Minibinder design against a flavin reductase family protein: course notes

The target is a flavin reductase family protein, possibly one domain of it.
Target sequence: MKKKDEVSAFSYLDETIQRLSEPGLLLVSGNMKRANVMTIGWGLLGIFWSKPFFVVAVRPSRYTHKFIEKTRDFTVNVPGRGMEETVAYCGTVSGRDRDKFEERGLTMLPSRRVSSPIIEECIINYECRVAYKTIVNIEELSSSILSLCYPYGDYHTLYFGEILTVHADEKLK
Starting minibinder sequence: MEEFQPRTEVLEALPGDLKLVRATQQDGVNFYVLRNGEALAAADSADDLREALERALREVERDDRAR

Predicted starting complex, target first:
């Protein structure tokens, strides 16, 4: 395992949000025998129910949705510089019939607190347990978001992941 | 607002106003089976769209027989 130190849940909030915007982050769910990865560009970090949370959004049509529904945990992995092409790939290619980890040289490592693996090559790893989920309710959406983001339905499931531990590359200090 | 340009590409048009589409949306690229412009099914990739179509058509046929 690369040298990573355990850090407070929000020690690298700025770095995380910046990379969520560009190029995106890598969401993983499963276990060391079988896991899937997809790119996410939406998310929230903050305090809810008096605990640190990472909220992620996944459409039911995405392969990773099946994994999170089973494990009820996930990791969010912040890419380092130079990973932009890999992040783009993970956001456009399905893992149903191929191993995106092997194809892009991503190394799965066991997580400390959850079943879903972390990605060694990423600079920050968030390990999250699902405390709550909800499906985006069409009746509660503003008409602009509905038309812009859901012209064909497929409403995201929002997974409220309690952040159990965060590890960051020692070099980020 | 940035210059987001949503688009829907028809990958295949079929009888009965069915279309297999790749949709570039705010959260990425998504795949749908449309009938009369409405989604009957969604898939994780273009490769999975045919299976999604077949599943959706079997459900329509089952509903018709139940009448």
All structures here are computed models, and whether a mutation strengthens, weakens or preserves binding was likewise judged by computation, not by experiment.

1. The first mutant carried N30Y, on strand 3 of the binder. The mutation was predicted to be tolerated, with no clear gain or loss, so the baseline stayed as it was. N30 had touched the target's R59 and hydrogen-bonded to its R62; Y30 hydrogen-bonded to R59 and lay against both arginines. Elsewhere, the binder's D27 lost its contacts with R59 and H156, which may have offset the larger aromatic surface.

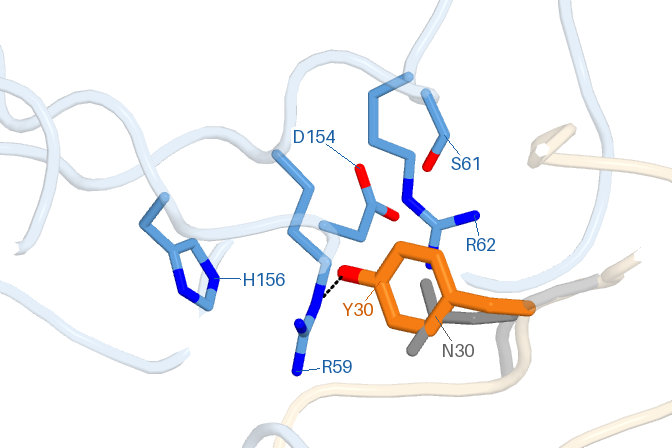
Close-up of N30Y, with the old side chain in gray, the new one in orange and target residues R59, S61, R62, D154 and H156 in blue. Dashes in these pictures mark polar contacts in a single prediction; the text counts only contacts that most of the models share.

2. Next came A56G, on helix 1. The predicted effect was neutral, and the baseline was unchanged. Neither A56 nor G56 held a lasting contact with the target. The model did show new hydrogen bonds elsewhere, from the binder's N30 and D44 to the target's S61 and from S45 to D97, but these brought no predicted benefit.

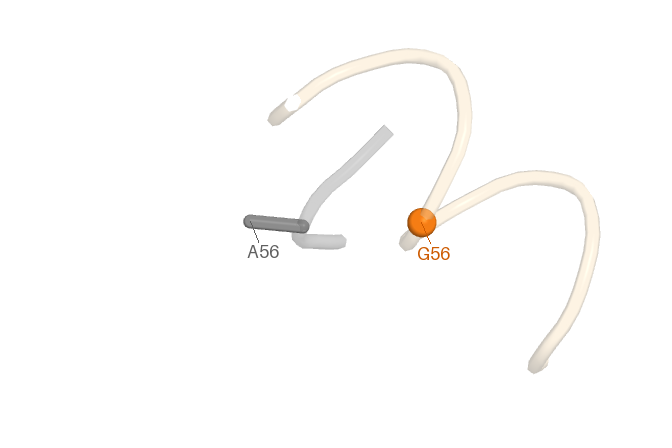
Close-up of A56G, the old binder laid onto the new pose, with no target residue close enough to be drawn.

3. Y32G altered the middle of strand 3. It was predicted to be severely damaging and was not kept. In the baseline, Y32 rested against the target's Y152 and D154 and hydrogen-bonded to D154. With glycine, the model no longer placed the binder reliably. Glycine has no side chain to supply either the aromatic surface or the hydrogen bond, a likely reason for the loss.

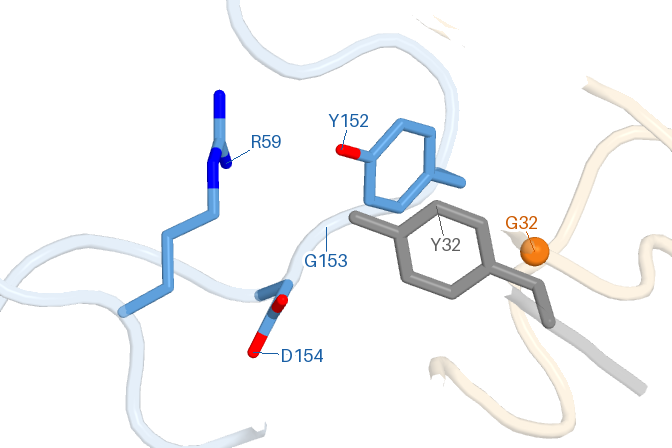
Close-up of Y32G, with target residues R59, Y152, G153 and D154.

4. The double mutant D27S + D44K changed two loop residues. It was expected to be a far weaker binder, and the baseline stood. D27 had formed a salt bridge with the target's R59 and a hydrogen bond to H156; D44 had hydrogen-bonded to S94 and to the backbone of Y63, beside R62. The mutant gave no dependable pose. Losing one negative charge and reversing another near arginines probably hurt, but the two mutations cannot be separated here.

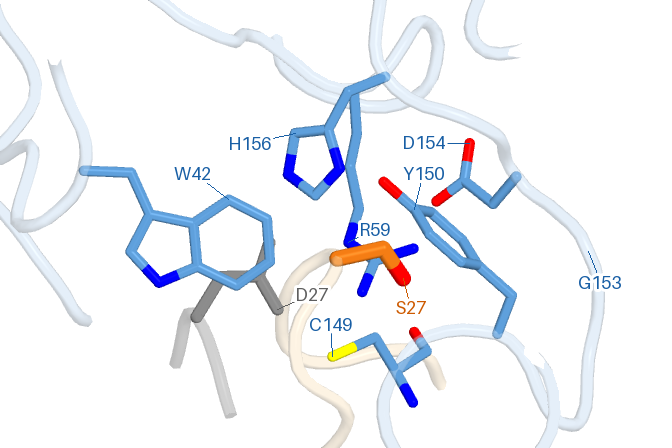
Close-up of D27S, the variant laid onto the earlier design's pose, with target residues W42, R59, C149, Y150, G153, D154 and H156.

5. L14R placed a positive charge on strand 1. It was predicted to be advantageous, and R14 was carried into the baseline. Neither the old nor the new side chain held a lasting contact with the target, so the direct contacts do not explain the gain. The model did add hydrogen bonds from D27's backbone to the target's R62 and from N30 and D44 to S61. The last two had also appeared with A56G, without any benefit.

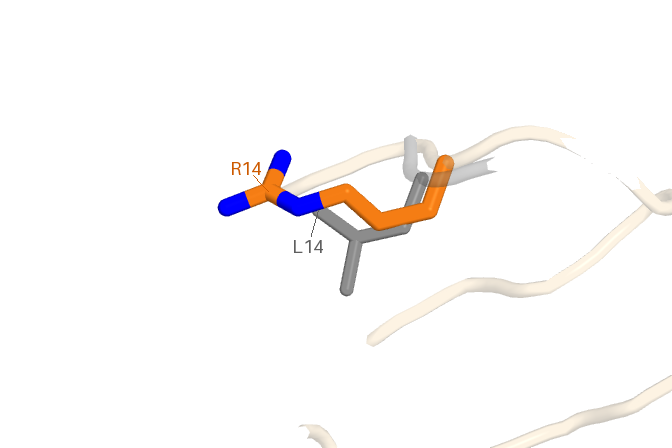
Close-up of L14R, with no target residue close enough to be drawn.

6. A39G + A42L changed two strand 4 positions. Together they were predicted to be severely damaging, and neither was kept. A39 had touched the target's Y152, a contact that G39 lost. A42 had only grazed S61 and D154, whereas L42 pressed against both and against P60. More contact did not mean a better prediction: bulk at 42 may have fitted poorly, though this pair does not show which mutation did the harm.

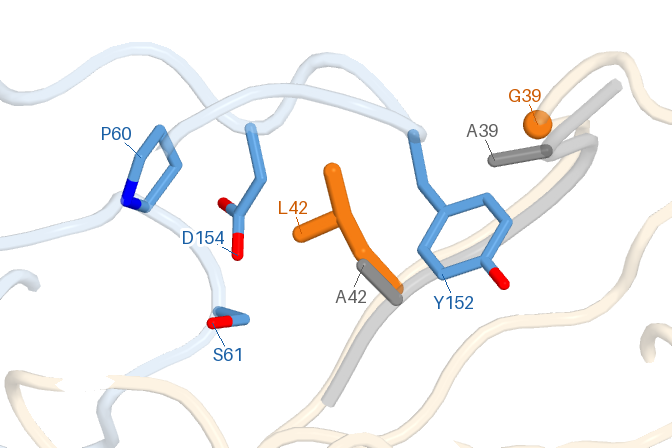
Close-up of A39G and A42L, with target residues P60, S61, Y152 and D154.

7. V21I + N30Y paired a strand 2 mutation with a second look at position 30. The mutant was expected to be a stronger binder, and both mutations joined R14 in the baseline. I21 reached the target's Y152, which V21 had not. Y30 lay against R59 and R62 and kept a hydrogen bond to R62, while N30's bond to S61 and D27's backbone bond to R62 disappeared. Added nonpolar and aromatic surface may have helped, but the credit belongs to the pair.

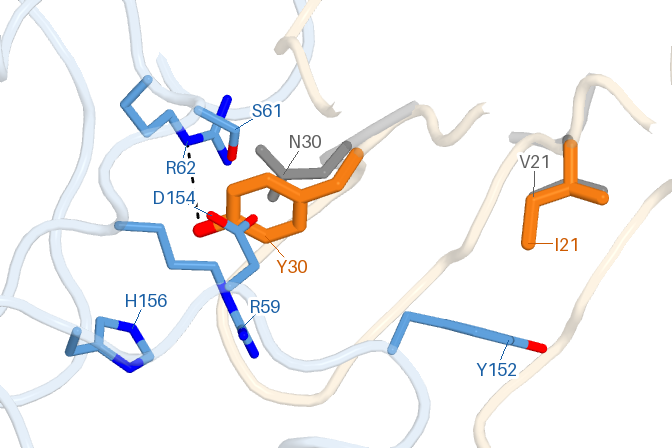
Close-up of V21I and N30Y, with target residues R59, S61, R62, Y152, D154 and H156.

8. A39L enlarged a small residue on strand 4. The mutation was predicted to be tolerated, leaving the baseline as it was. The side chain's contact moved from the target's Y152 to D154, and the binder's P6 lost its contact with L148. Since A39L also gave up the Y152 contact without a clear penalty, losing that contact cannot by itself account for the damage seen with A39G + A42L.

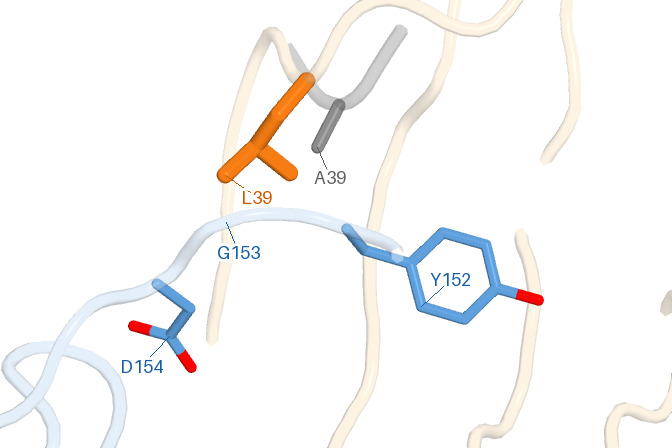
Close-up of A39L, with target residues Y152, G153 and D154.

9. I21V + Y30S returned position 21 to valine and put a small polar residue at 30. The predicted effect was negative, and the baseline kept I21 and Y30. V21 lost the contact with the target's Y152. S30 hydrogen-bonded to S61 and R62 but no longer lay against R59 and R62. The result fits a useful role for the larger side chains, without dividing that role between them.

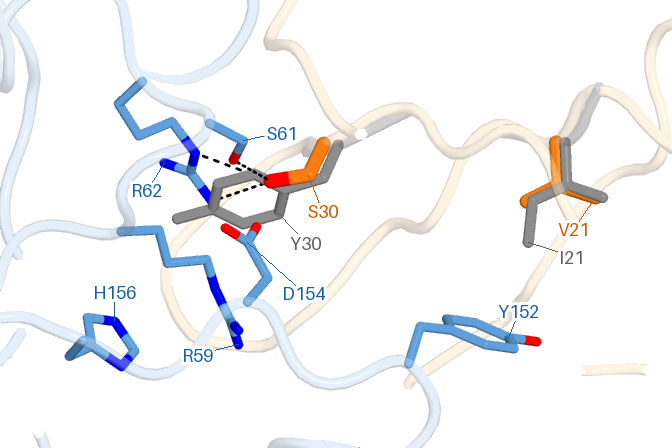
Close-up of I21V and Y30S, with target residues R59, S61, R62, Y152, D154 and H156.

10. A42Y tested an aromatic residue on strand 4. It was expected to reduce affinity, and A42 was retained. Y42 made broad contact with the target's P60, S61 and D154, yet Y30 lost its hydrogen bond to R62. The likeliest reading is that a large side chain at 42 disturbed its surroundings more than its own contacts repaid.

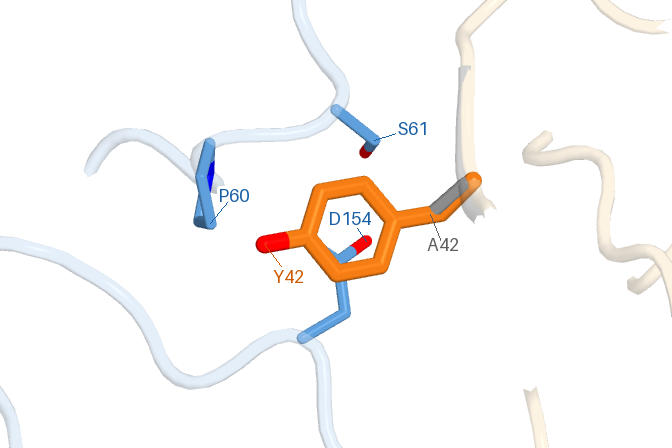
Close-up of A42Y, with target residues P60, S61 and D154.

11. Y32I replaced the strand 3 tyrosine with a nonpolar residue. The mutation was predicted to be severely damaging and was dropped. I32 still touched the target's Y152 but lost both the contact and the hydrogen bond to D154. Isoleucine cannot form that side-chain hydrogen bond, so greasy contact alone was probably not enough.

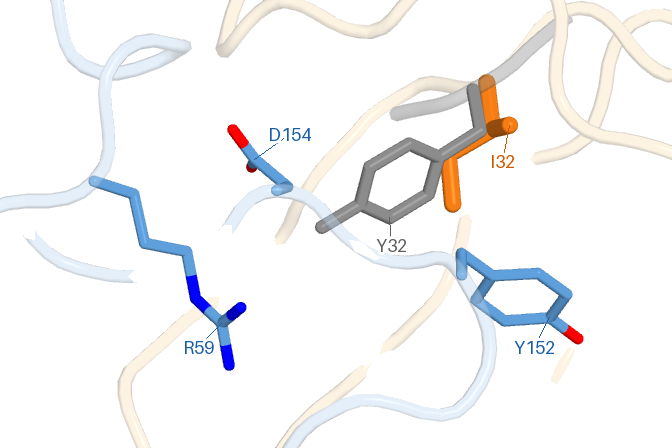
Close-up of Y32I, with target residues R59, Y152 and D154.

12. M1F changed the binder's first residue, in a loop. It was predicted to be tolerated, with no change of baseline. M1 had no lasting contact with the target, while F1 settled against S21. One new contact at the chain's end, against a small polar residue, apparently added little.

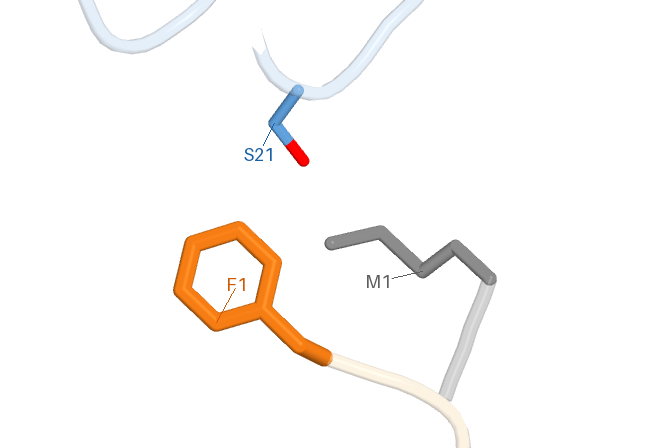
Close-up of M1F, the old binder laid onto the new pose, with target residue S21.

13. Y32F + L34E changed two neighboring contact positions on strand 3. The pair was expected to make a far weaker binder, and neither mutation was kept. F32 retained the ring and its contact with the target's Y152 but lost D154. E34 made only a marginal contact with Y152, where L34 had sat firmly. Losing a hydroxyl and adding a charge beside an aromatic residue may both have contributed; their shares are unknown.

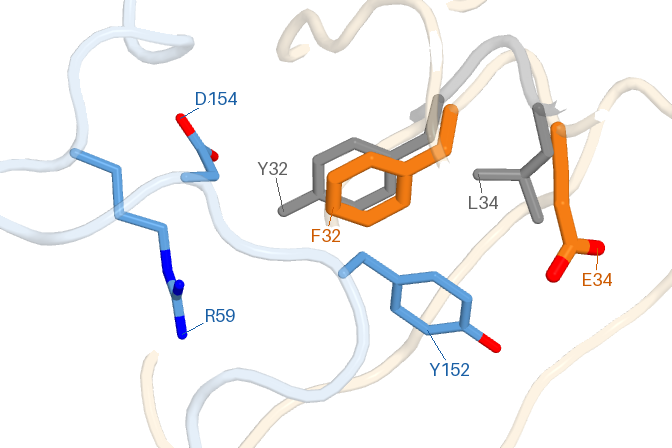
Close-up of Y32F and L34E, with target residues R59, Y152 and D154.

14. Y32N put a shorter polar residue at the same site. The predicted effect was negative, though less extreme than with glycine or isoleucine, and Y32 stayed. N32 touched the target's Y152 but made no contact with D154. Polarity alone evidently did not replace tyrosine's combination of size, ring and hydroxyl.

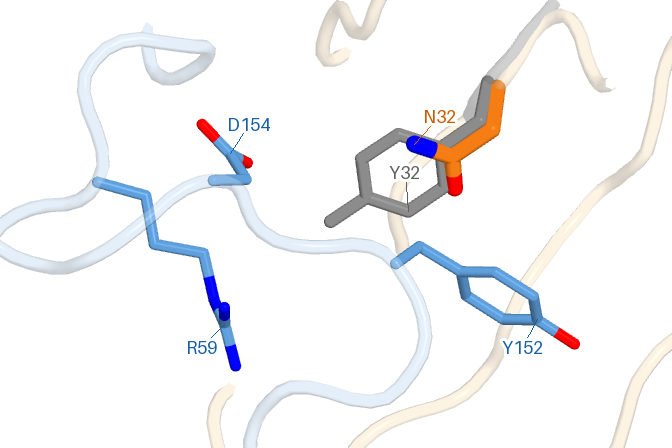
Close-up of Y32N, with target residues R59, Y152 and D154.

15. V29L lengthened a nonpolar side chain on strand 3. It was predicted to be neutral, and V29 remained in the baseline. V29 had made only slight contact with the target's R62, G91 and T92; L29 made a firmer one with T92. The exchange kept the nonpolar character, which fits the small effect.

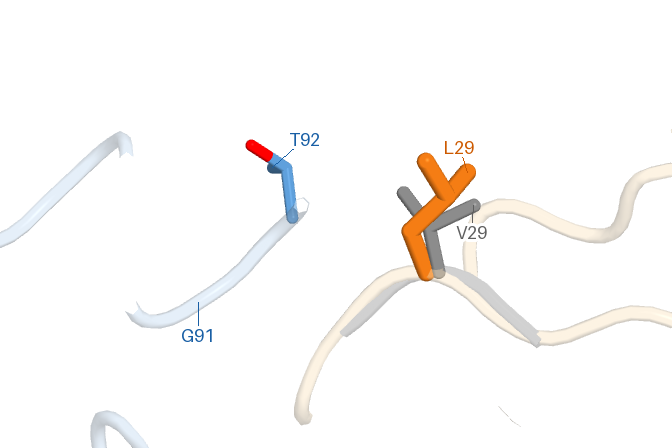
Close-up of V29L, with target residues G91 and T92.

16. Y30M tested a flexible nonpolar residue at position 30. The mutant was expected to be a weaker binder, so Y30 was kept. M30 still touched the target's R59 and R62, and S61 as well, but lost the hydrogen bond to R62. With I21 unchanged, this isolates position 30: tyrosine's ring and hydroxyl probably suited the arginines better than methionine did.

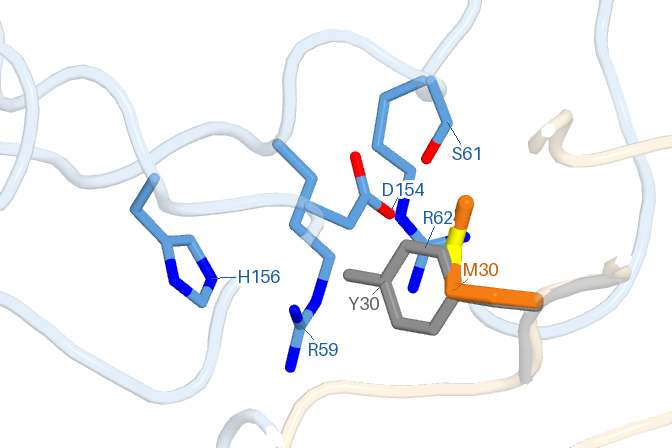
Close-up of Y30M, with target residues R59, S61, R62, D154 and H156.

17. A43S added a hydroxyl at the end of strand 4. It was predicted to be advantageous, and S43 entered the baseline. A43 had merely grazed the target's S61, whereas S43 hydrogen-bonded to R96. Nearby, D44 gained a salt bridge with R96, and S45 contacted R96 and hydrogen-bonded to D97. A small polar side chain plausibly suits this charged patch.

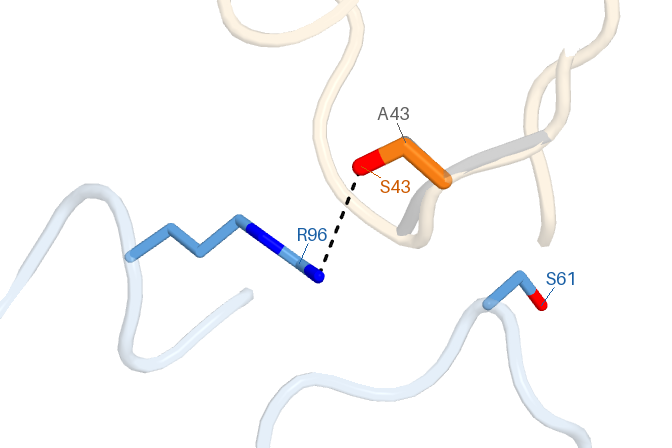
Close-up of A43S, with target residues S61 and R96.

18. S43A + D44A removed two neighboring polar side chains. The pair was predicted to be severely damaging, and the baseline kept S43 and D44. The hydrogen bond from S43 to the target's R96 vanished, as did D44's salt bridge with R96 and its side-chain hydrogen bonds to S94 and the backbone of Y63. Only D44's backbone bond to S61 survived. Loss of the negative charge beside arginines probably mattered, though D44A was not tested alone.

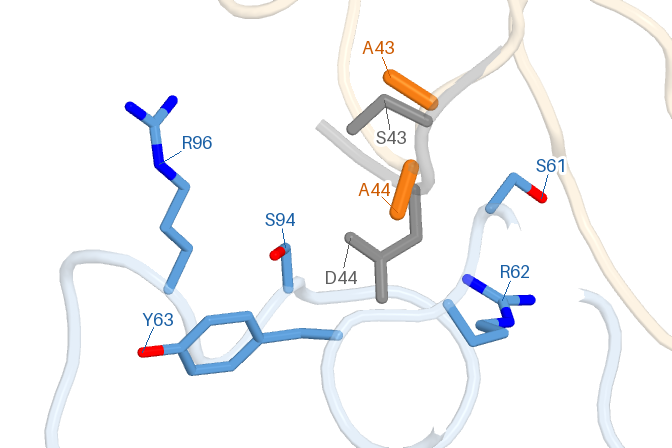
Close-up of S43A and D44A, with target residues S61, R62, Y63, S94 and R96.

The overall best design therefore carried L14R + V21I + N30Y + A43S, and it was predicted to be a much stronger binder than the starting design.
Final minibinder sequence: MEEFQPRTEVLEARPGDLKLIRATQQDGVYFYVLRNGEALAASDSADDLREALERALREVERDDRAR

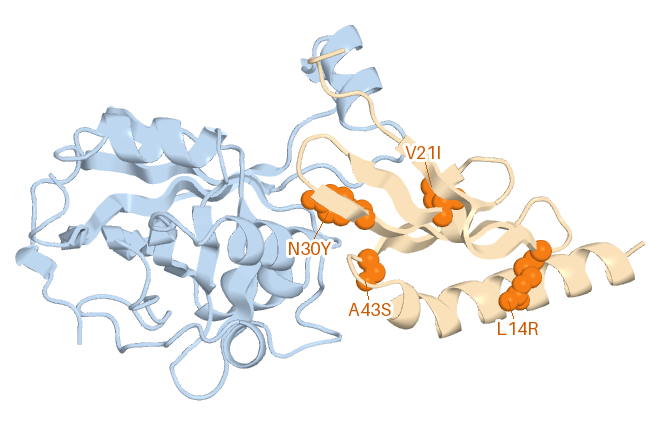
The whole final complex, with the target in pale blue, the binder in pale orange and the side chains that differ from the start as orange spheres.

What this target wants from a binder, as far as the predictions go, is an aromatic and nonpolar center flanked by well-placed negative charge. Position 32 gave the clearest lesson: the predictions favored tyrosine, which met both Y152 and D154, and every replacement tried there scored worse, although phenylalanine was tested only alongside L34E. Position 30 favored tyrosine against R59 and R62 in the later baselines, yet N30Y alone was neutral in the starting design, so its value may depend on context. I21 and L34 offered nonpolar contact to Y152, but neither was tested separately.

Near R59, R62 and R96, the models favored keeping D27 and D44 acidic; both were changed only in pairs, so their individual weights remain uncertain. A small hydroxyl at 43 was favored beside R96. Position 42 was best left small, since tyrosine there was unfavorable and leucine appeared in a damaging pair. Position 39 tolerated leucine, while glycine there was never isolated. L14R was favored for reasons the contacts do not reveal. The main things to avoid are losing the tyrosine at 32, stripping or reversing negative charge near the arginines, and assuming that more contact means better predicted binding.